# Side-chain edits in a nanobody directed at Replication factor A protein 3

The target is Replication factor A protein 3 from Agaricomycetes: MSDNLSTRVNSHRLPNFIGRVVRLVGKTLKIEGKIATLEASDQGQVKVVLPEGQSLKGTFNEILGRVIDDTTIELMVGIDLGSNLDMQLVDDMVELTFKRRFKNMFS

The starting nanobody, numbered sequentially rather than by an antibody scheme: QVQLQESGGGLVQAGGSLRLSCAASGSLSSDASMGWYRQAPGKQREFVAISFREVNTTAGSVKGRFTISRDNAKNTVYLQMNSLEPEDTAVYYCNVLDGKRQYWGQGTQVTVSA

Co-folded model of the target and the binder:
């Protein structure tokens, strides 16, 4: 049930997923208090709200979280992806997933 | 363990109003988000509104008609539904997300007659 409920997204697709749990890969640009600002794979900025006692450790992180508004995600789980990641490849994979979803819906 | 109890549903004529309540029993962190989702027969469950800290977000389809509010002292979230239309007919579910743990209520039926 839970493993197929979270869609991988980039920043420009967030408004379509408000209220839903998503997965987003981003580079952490700064953390100020409980708010982390990330650059998503399509170069847009996303705010990630960190619950009490949670932090993002990596330069690149995968965020599992609930979309609160057009640019904000409530963090559930952060996964450290290290310091070297090809964000263009990540974005290509995100967009390919959406192309396959449309193709299946119409075929 | 958190248990959610919705109340306030029922039958109402189009143009009318209802106020839903959802009380959470048990321990919630101050970072829990609380919200409302709905499911009409034969449709997927859809987002209605969410309250997280001082941010309230409402689905575009009900914006201006539905208002979410929250009483943190009572661990209770409310949904004020105004200008109801038949397409708002659904089972309304309370949802709480507290860290990795997600909780759902049993649902309360809202039926809007023409």
């Amino acid at each position: 049930m839970s493993d197929n409920l979270s869609t991988r997204v980039n920043s420009h697709r967030l408004p379509n997923f408000i209220g839903r749990v998503v997965r987003l890969v981003g580079k952490t640009l700064k953390i100020e208090g409980k708010i982390a600002t990330l650059e998503a794979s399509d170069q847009g900025q996303v705010k990630v709200v960190l619950p009490e006692g949670q932090s993002l450790k990596g330069t690149f992180n995968e965020i599992l979280g609930r979309v609160i508004d057009d640019t904000t995600i409530e963090l559930m789980v952060g996964i450290d992806l290290g310091s070297n990641l090809d964000m263009q490849l990540v974005d290509d994979m995100v967009e390919l997933t959406f192309k396959r979803r449309f193709k299946n819906m119409f075929s | 363990q958190v248990q959610l109890q919705e109340s306030g549903g029922g039958l109402v004529q189009a143009g009318g109003s209802l106020r839903l309540s959802c009380a959470a029993s048990g321990s919630l962190s101050s970072d829990a988000s609380m919200g409302w989702y709905r499911q009409a027969p034969g449709k997927q469950r859809e987002f209605v509104a969410i309250s997280f800290r001082e941010v309230n977000t409402t689905a575009g389809s009900v914006k201006g008609r539905f208002t979410i509010s929250r009483d943190n002292a009572k661990n209770t979230v409310y949904l004020q539904m105004n200008s109801l239309e038949p397409e708002d007919t659904a089972v309304y579910y309370c949802n709480v997300l507290d860290g990795k743990r997600q909780y759902w209520g049993q649902g309360t039926q809202v039926t809007v007659s023409a």

Every structure and binding outcome described here comes from computational prediction, not from measurement.

## The CDR loops and their target partners

The first mutant carries K100V, and its predicted grip on the target is greatly loosened. In the starting design, Lys100 of CDR3 rests against target Val77, whereas with valine no reliable binding pose emerges. The long lysine side chain may supply a reach that valine lacks.

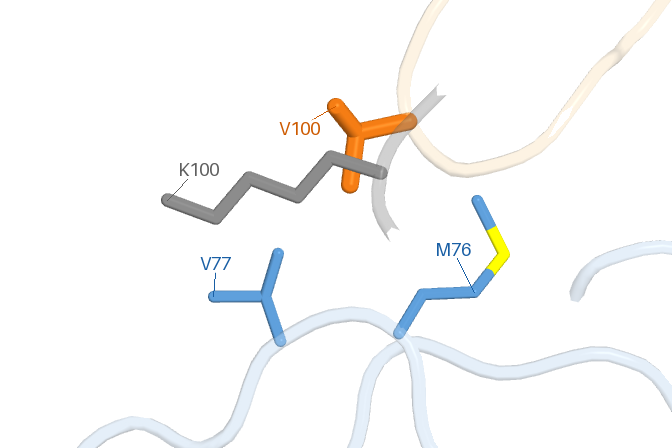
The K100V site beside target Met76 and Val77, with the old side chain in gray, the new one in orange and target residues in blue. Dashes in these pictures mark polar contacts in a single prediction; a bond that most other predictions lack is treated as absent in the text.

Modelling places A32N above the starting design. Ala32 in CDR1 has no stable target contact, and asparagine only grazes target Glu74. Binder Asp31 also ceases to sit near the like charge of target Glu52, so the benefit may be indirect. This mutant becomes the working design.

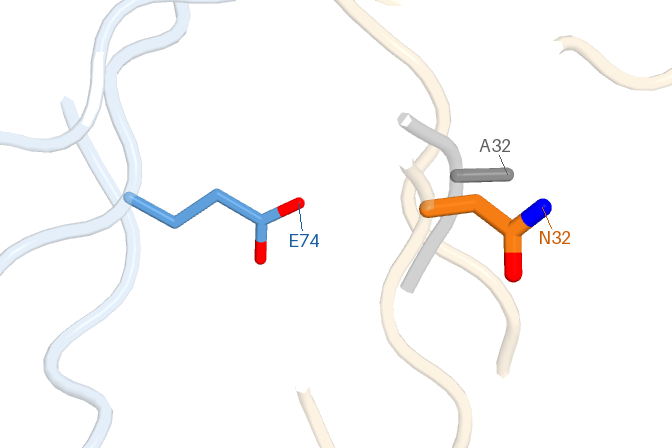
The A32N site with target Glu74.

F52Y is predicted to be strongly affinity-reducing. Phe52 in CDR2 lies against target Val49, Ile68 and Glu74, but the tyrosine mutant docks differently, with its ring on target Leu64 and Val77. The original site probably accommodates the added hydroxyl poorly.

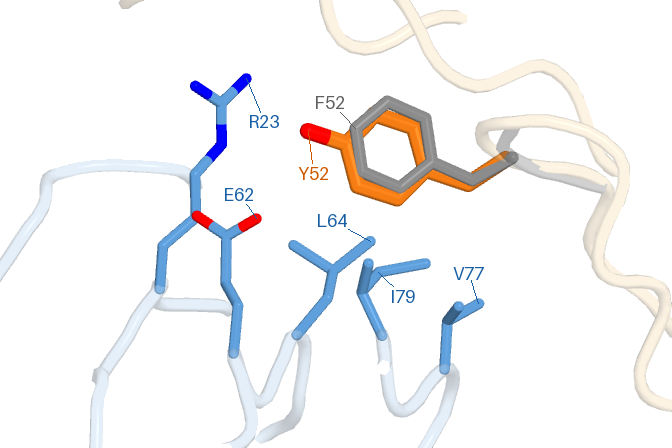
F52Y, with the old binder laid onto the new pose, near target Arg23, Glu62, Leu64, Val77 and Ile79.

The Q102E mutant shows greatly reduced predicted binding. Gln102 in CDR3 only brushes target Val21 and Arg66, yet glutamate leaves the nanobody without a dependable pose. Such light contacts do not explain so large a loss.

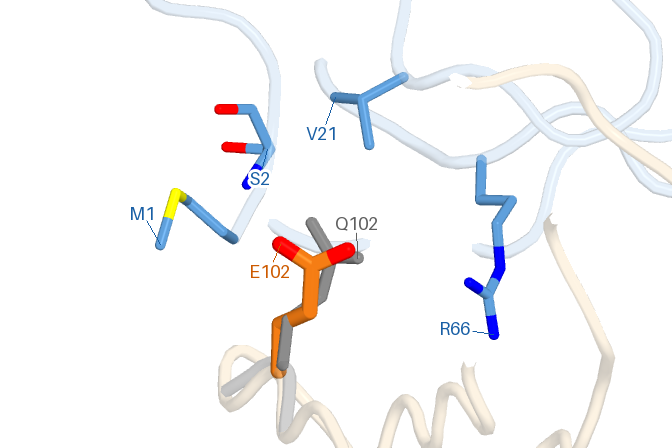
Q102E laid onto the earlier design's pose, with target Met1, Ser2, Val21 and Arg66.

As far as modelled binding goes, T57N is highly detrimental. Thr57 in CDR2 leans on target Ile18 and hydrogen-bonds to the backbone of target Ile68, while the asparagine mutant cannot be placed with confidence. Threonine carries a methyl and a hydroxyl on one short branch, which may let it serve both partners at once.

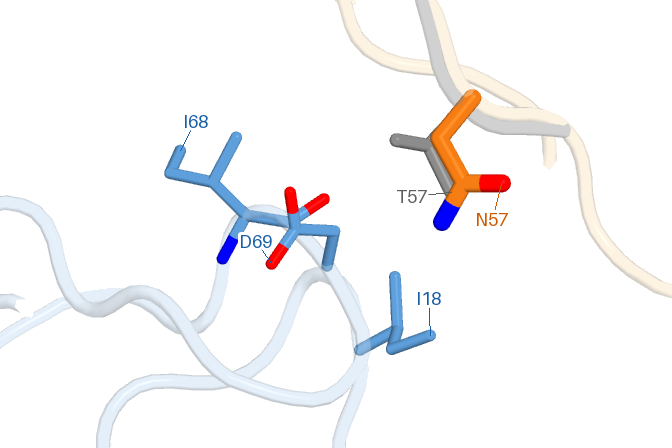
T57N laid onto the earlier design's pose, with target Ile18, Ile68 and Asp69.

## The strand surface around target Arg66 and Ile68

Computed affinity following I50M turns out much lower. Methionine meets target Arg66 and Ile68, as Ile50 of CDR2 does, but binder Thr57 loses its contact with target Ile18. A flexible, unbranched chain may support the surrounding packing less well, even with the same partners.

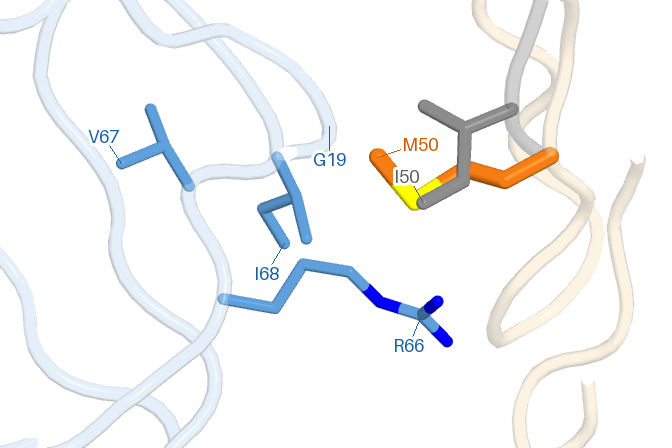
The I50M site with target Gly19, Arg66, Val67 and Ile68.

When the binder is altered by L97F, its modelled hold becomes far weaker. Leu97 in CDR3 touches target Arg66, Glu74 and Met76, and phenylalanine keeps only the latter two. The pose shifts, separating binder Phe52, Thr57 and Lys100 from target Ile68, Ile18 and Val77, respectively. The ring appears too bulky for this site.

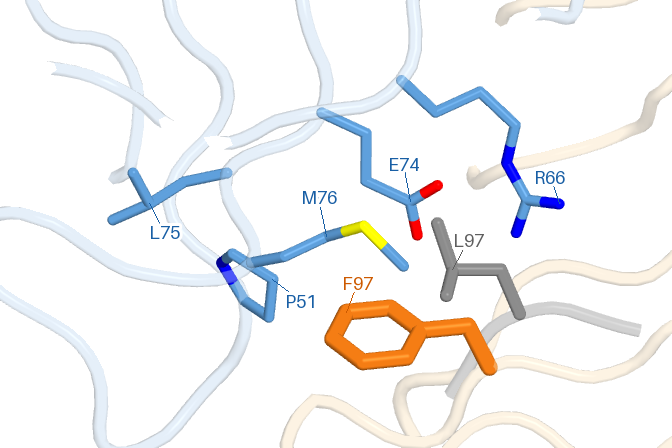
The L97F site with target Pro51, Arg66, Glu74, Leu75 and Met76.

The prediction for V55I puts it above the working design. Val55 in CDR2 scarcely reaches target Ile68 and Asp69, whereas isoleucine settles against that Ile68. One more carbon plausibly closes a gap between hydrophobic side chains. The edit is carried forward alongside A32N.

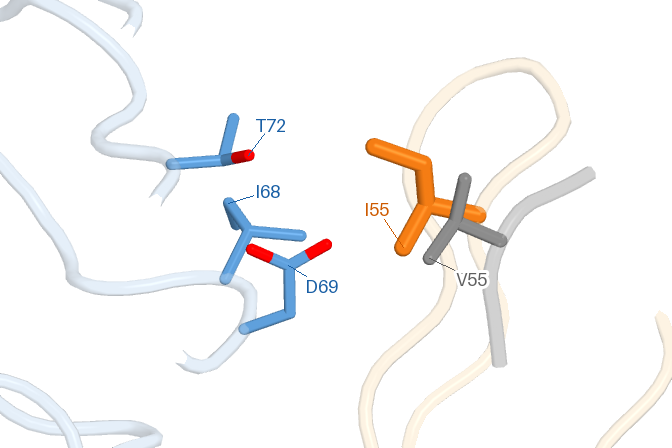
The V55I site with target Ile68, Asp69 and Thr72.

N95E is computed to be affinity-reducing. Asn95 in CDR3 hydrogen-bonds to target Arg66, and glutamate replaces that bond with a salt bridge. The new pairing may not repay the cost of stripping water from a charged group and fitting a longer side chain.

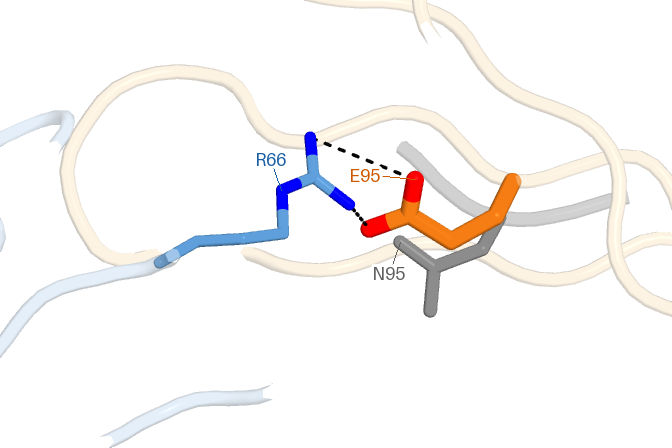
The N95E site with target Arg66.

The I55R mutant is predicted to bind far more poorly. Binder Ile55 sits against target Ile68, but with arginine no convincing complex forms. A long, charged side chain seems ill suited to this hydrophobic contact, despite the nearby target Asp69.

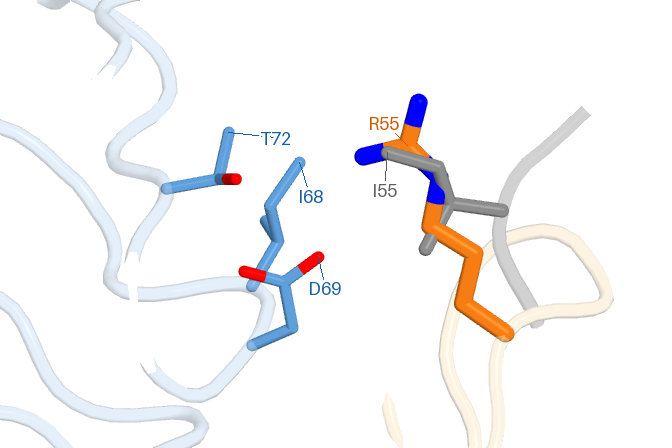
The I55R site with target Ile68, Asp69 and Thr72.

For predicted binding, T57H is severely detrimental. Histidine retains the contact that binder Thr57 makes with target Ile18 but gives up the hydrogen bond to the backbone of target Ile68. This suggests that packing alone is insufficient here, although the larger ring may also be a burden.

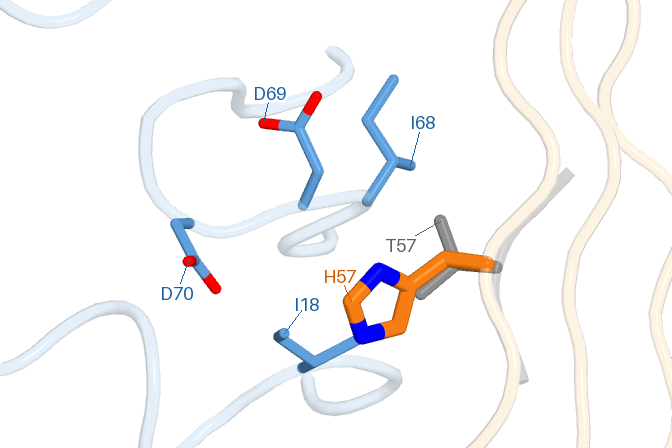
The T57H site with target Ile18, Ile68, Asp69 and Asp70.

Expected affinity after V96W is about unchanged. Val96 in CDR3 only skims target Arg66, and tryptophan has no persistent target contact, so its bulk probably points away from the interface. Binder Lys100 loses its contact with target Val77 at no evident net cost. The working design keeps valine.

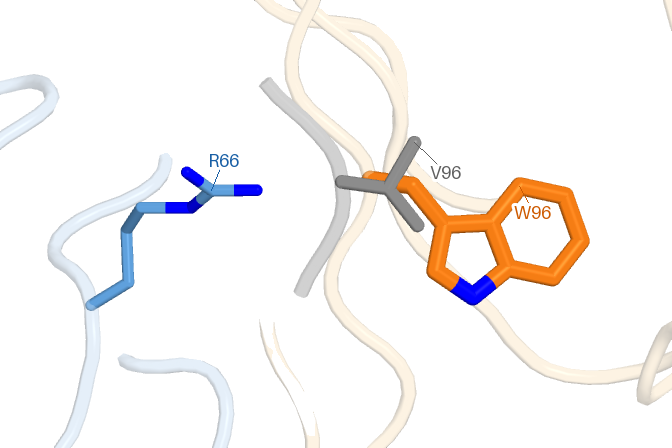
The V96W site with target Arg66.

With V96Q, the predicted grip stays roughly as it was. Glutamine, like valine, makes only glancing contact with target Arg66. Binder Gln102 and the backbone of binder Ser33 gain hydrogen bonds to that arginine, but these bring no clear advantage, and the edit is not retained.

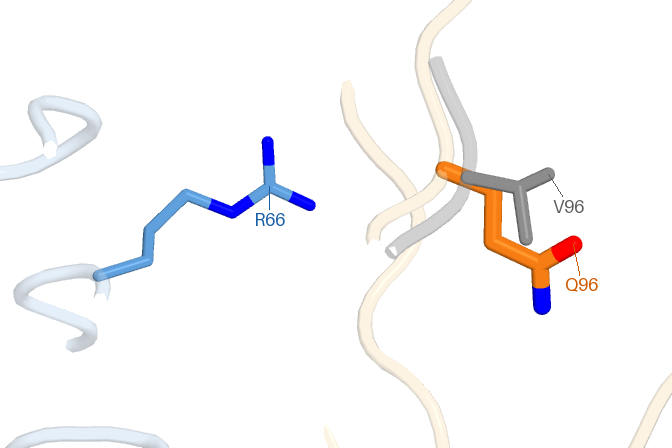
The V96Q site with target Arg66.

Modelling ranks I50V below the working design. Binder Ile50 spans target Arg66 and Ile68, while the shorter valine reaches only Ile68. Binder Phe52 and Thr57 lose their packing against target Ile68 and Ile18, respectively, and binder Asp31 comes up against the like-charged target Glu52. Isoleucine's exact size and shape seem to help seat its neighbours.

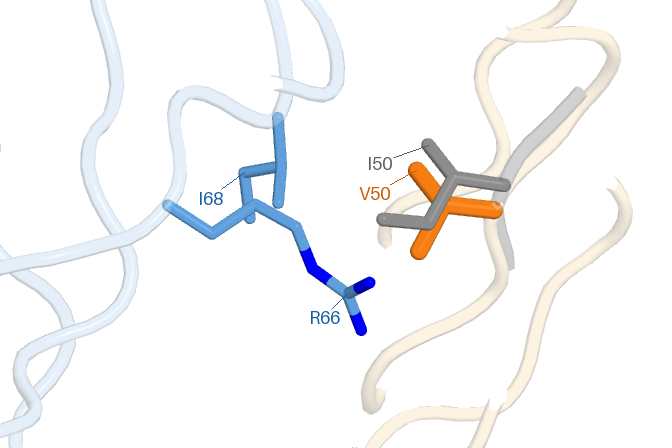
The I50V site with target Arg66 and Ile68.

## The target's Glu52 loop and the adjoining strands

D31S is predicted to be affinity-enhancing. Asp31 in CDR1 hydrogen-bonds to the backbone of target Glu52, whereas serine makes no lasting target contact. Removing a negative charge from the vicinity of that glutamate may be worth more than the lost bond. The edit joins A32N and V55I in the working design.

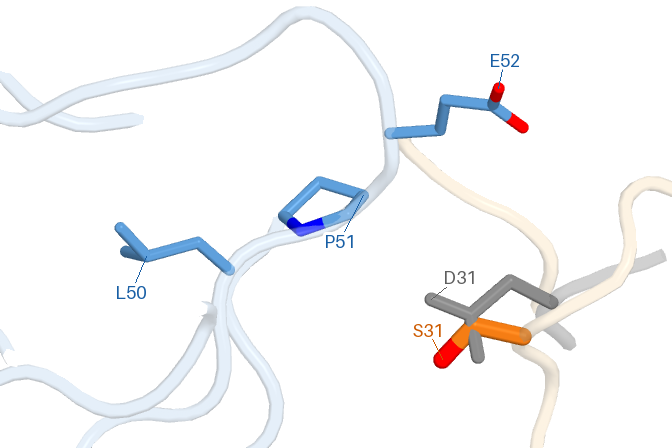
The D31S site with target Leu50, Pro51 and Glu52.

The F52N mutant shows much weaker computed binding. Asparagine still touches target Ile68 and now hydrogen-bonds to target Glu74, but the ring's packing against target Val49 and Glu74 is gone. Binder Ser33 loses its backbone bond to target Glu74, and binder Thr57 leaves target Ile18. New contacts from binder Ser30 and Ser31 to the target's Pro51–Glu52 segment do not compensate, which points to a need for a nonpolar ring at binder position 52.

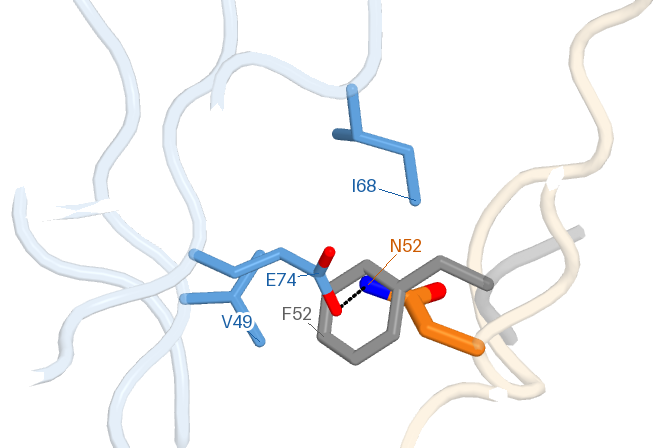
The F52N site with target Val49, Ile68 and Glu74.

## The patch from target Arg66 to Ile18

In terms of modelled binding, I50R is very detrimental. Binder Ile50 lies against target Arg66 and Ile68, and the arginine mutant yields no trustworthy pose. The edit would put a long, positive side chain beside another, probably adding repulsion to a poor fit.

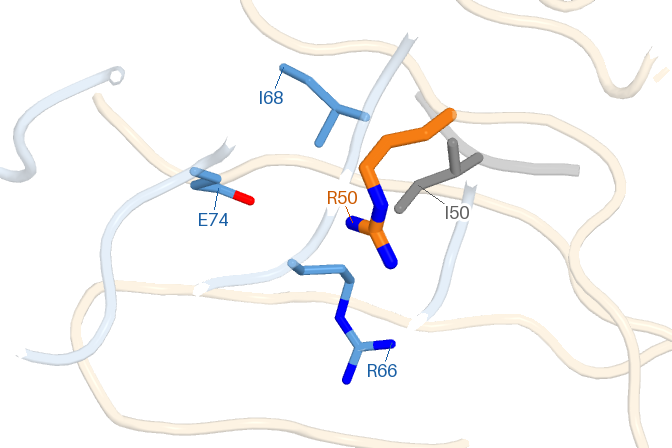
The I50R site with target Arg66, Ile68 and Glu74.

Predicted affinity following Q102W comes out lower. Binder Gln102 hardly meets target Arg66, whereas tryptophan lies across target Val21, Arg66 and Met76. The contacts do not account for the decline, and covering more surface is evidently no guarantee of improvement.

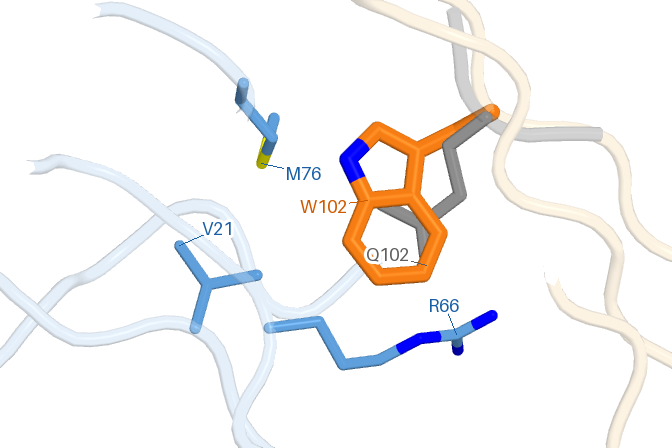
The Q102W site with target Val21, Arg66 and Met76.

Altering the binder by T57P loosens its predicted grip. Proline rests against target Ile18 and Ile68 but cannot donate the hydrogen bond that threonine makes to the Ile68 backbone. Binder Ser33 also loses its backbone bond to target Glu74, while binder Ile55 and Lys100 part from target Thr72 and Val77, respectively. Packing again seems an incomplete substitute for threonine's bond.

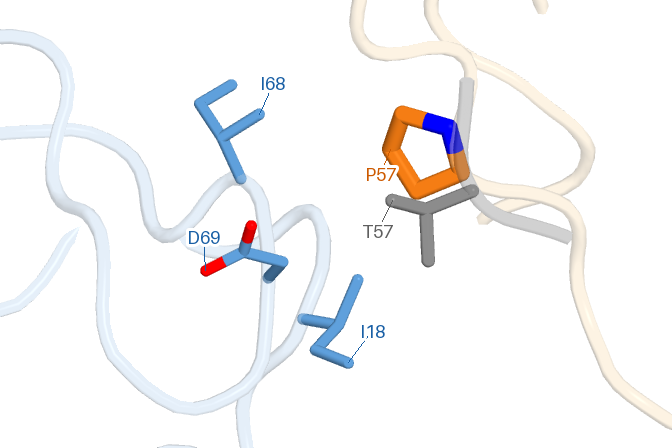
The T57P site with target Ile18, Ile68 and Asp69.

## The interface as a whole

The best design combines D31S, A32N and V55I. It has a confidently modelled interface and is predicted to bind far better than the starting nanobody.

Its sequence is: QVQLQESGGGLVQAGGSLRLSCAASGSLSSSNSMGWYRQAPGKQREFVAISFREINTTAGSVKGRFTISRDNAKNTVYLQMNSLEPEDTAVYYCNVLDGKRQYWGQGTQVTVSA

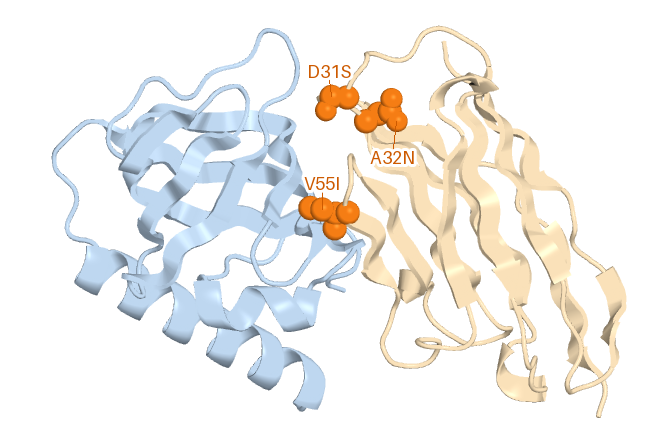
The whole final complex, with the target in pale blue, the binder in pale orange and the side chains changed by D31S, A32N and V55I as orange spheres.

The predictions favor a binder centred on target Arg66, Ile68 and Glu74. Uncharged binder residues Ser33, Tyr37 and Asn95 hydrogen-bond to the arginine, and Ser33 also bonds to the glutamate. Around them, binder Ile50, Phe52, Ile55 and Leu97 supply closely fitted hydrophobic packing. On one flank, binder Thr57 both touches target Ile18 and bonds to the target backbone, while framework Tyr37 and Phe47, neither of them edited, cover the target's Ile18–Gly19 loop. On the other, the long binder Lys100 reaches target Val77.

The favored changes are small and peripheral: serine in place of an acid at binder position 31, asparagine at 32 and a slightly larger hydrophobic side chain at 55. Position 96 accepts tryptophan or glutamine without gain. The predictions argue against arginine at binder positions 50 and 55, glutamate at 95 and 102, larger aromatics at 97 and 102, and valine at 100. They also favor keeping binder Ile50, Phe52 and Thr57, where even chemically similar replacements fare worse.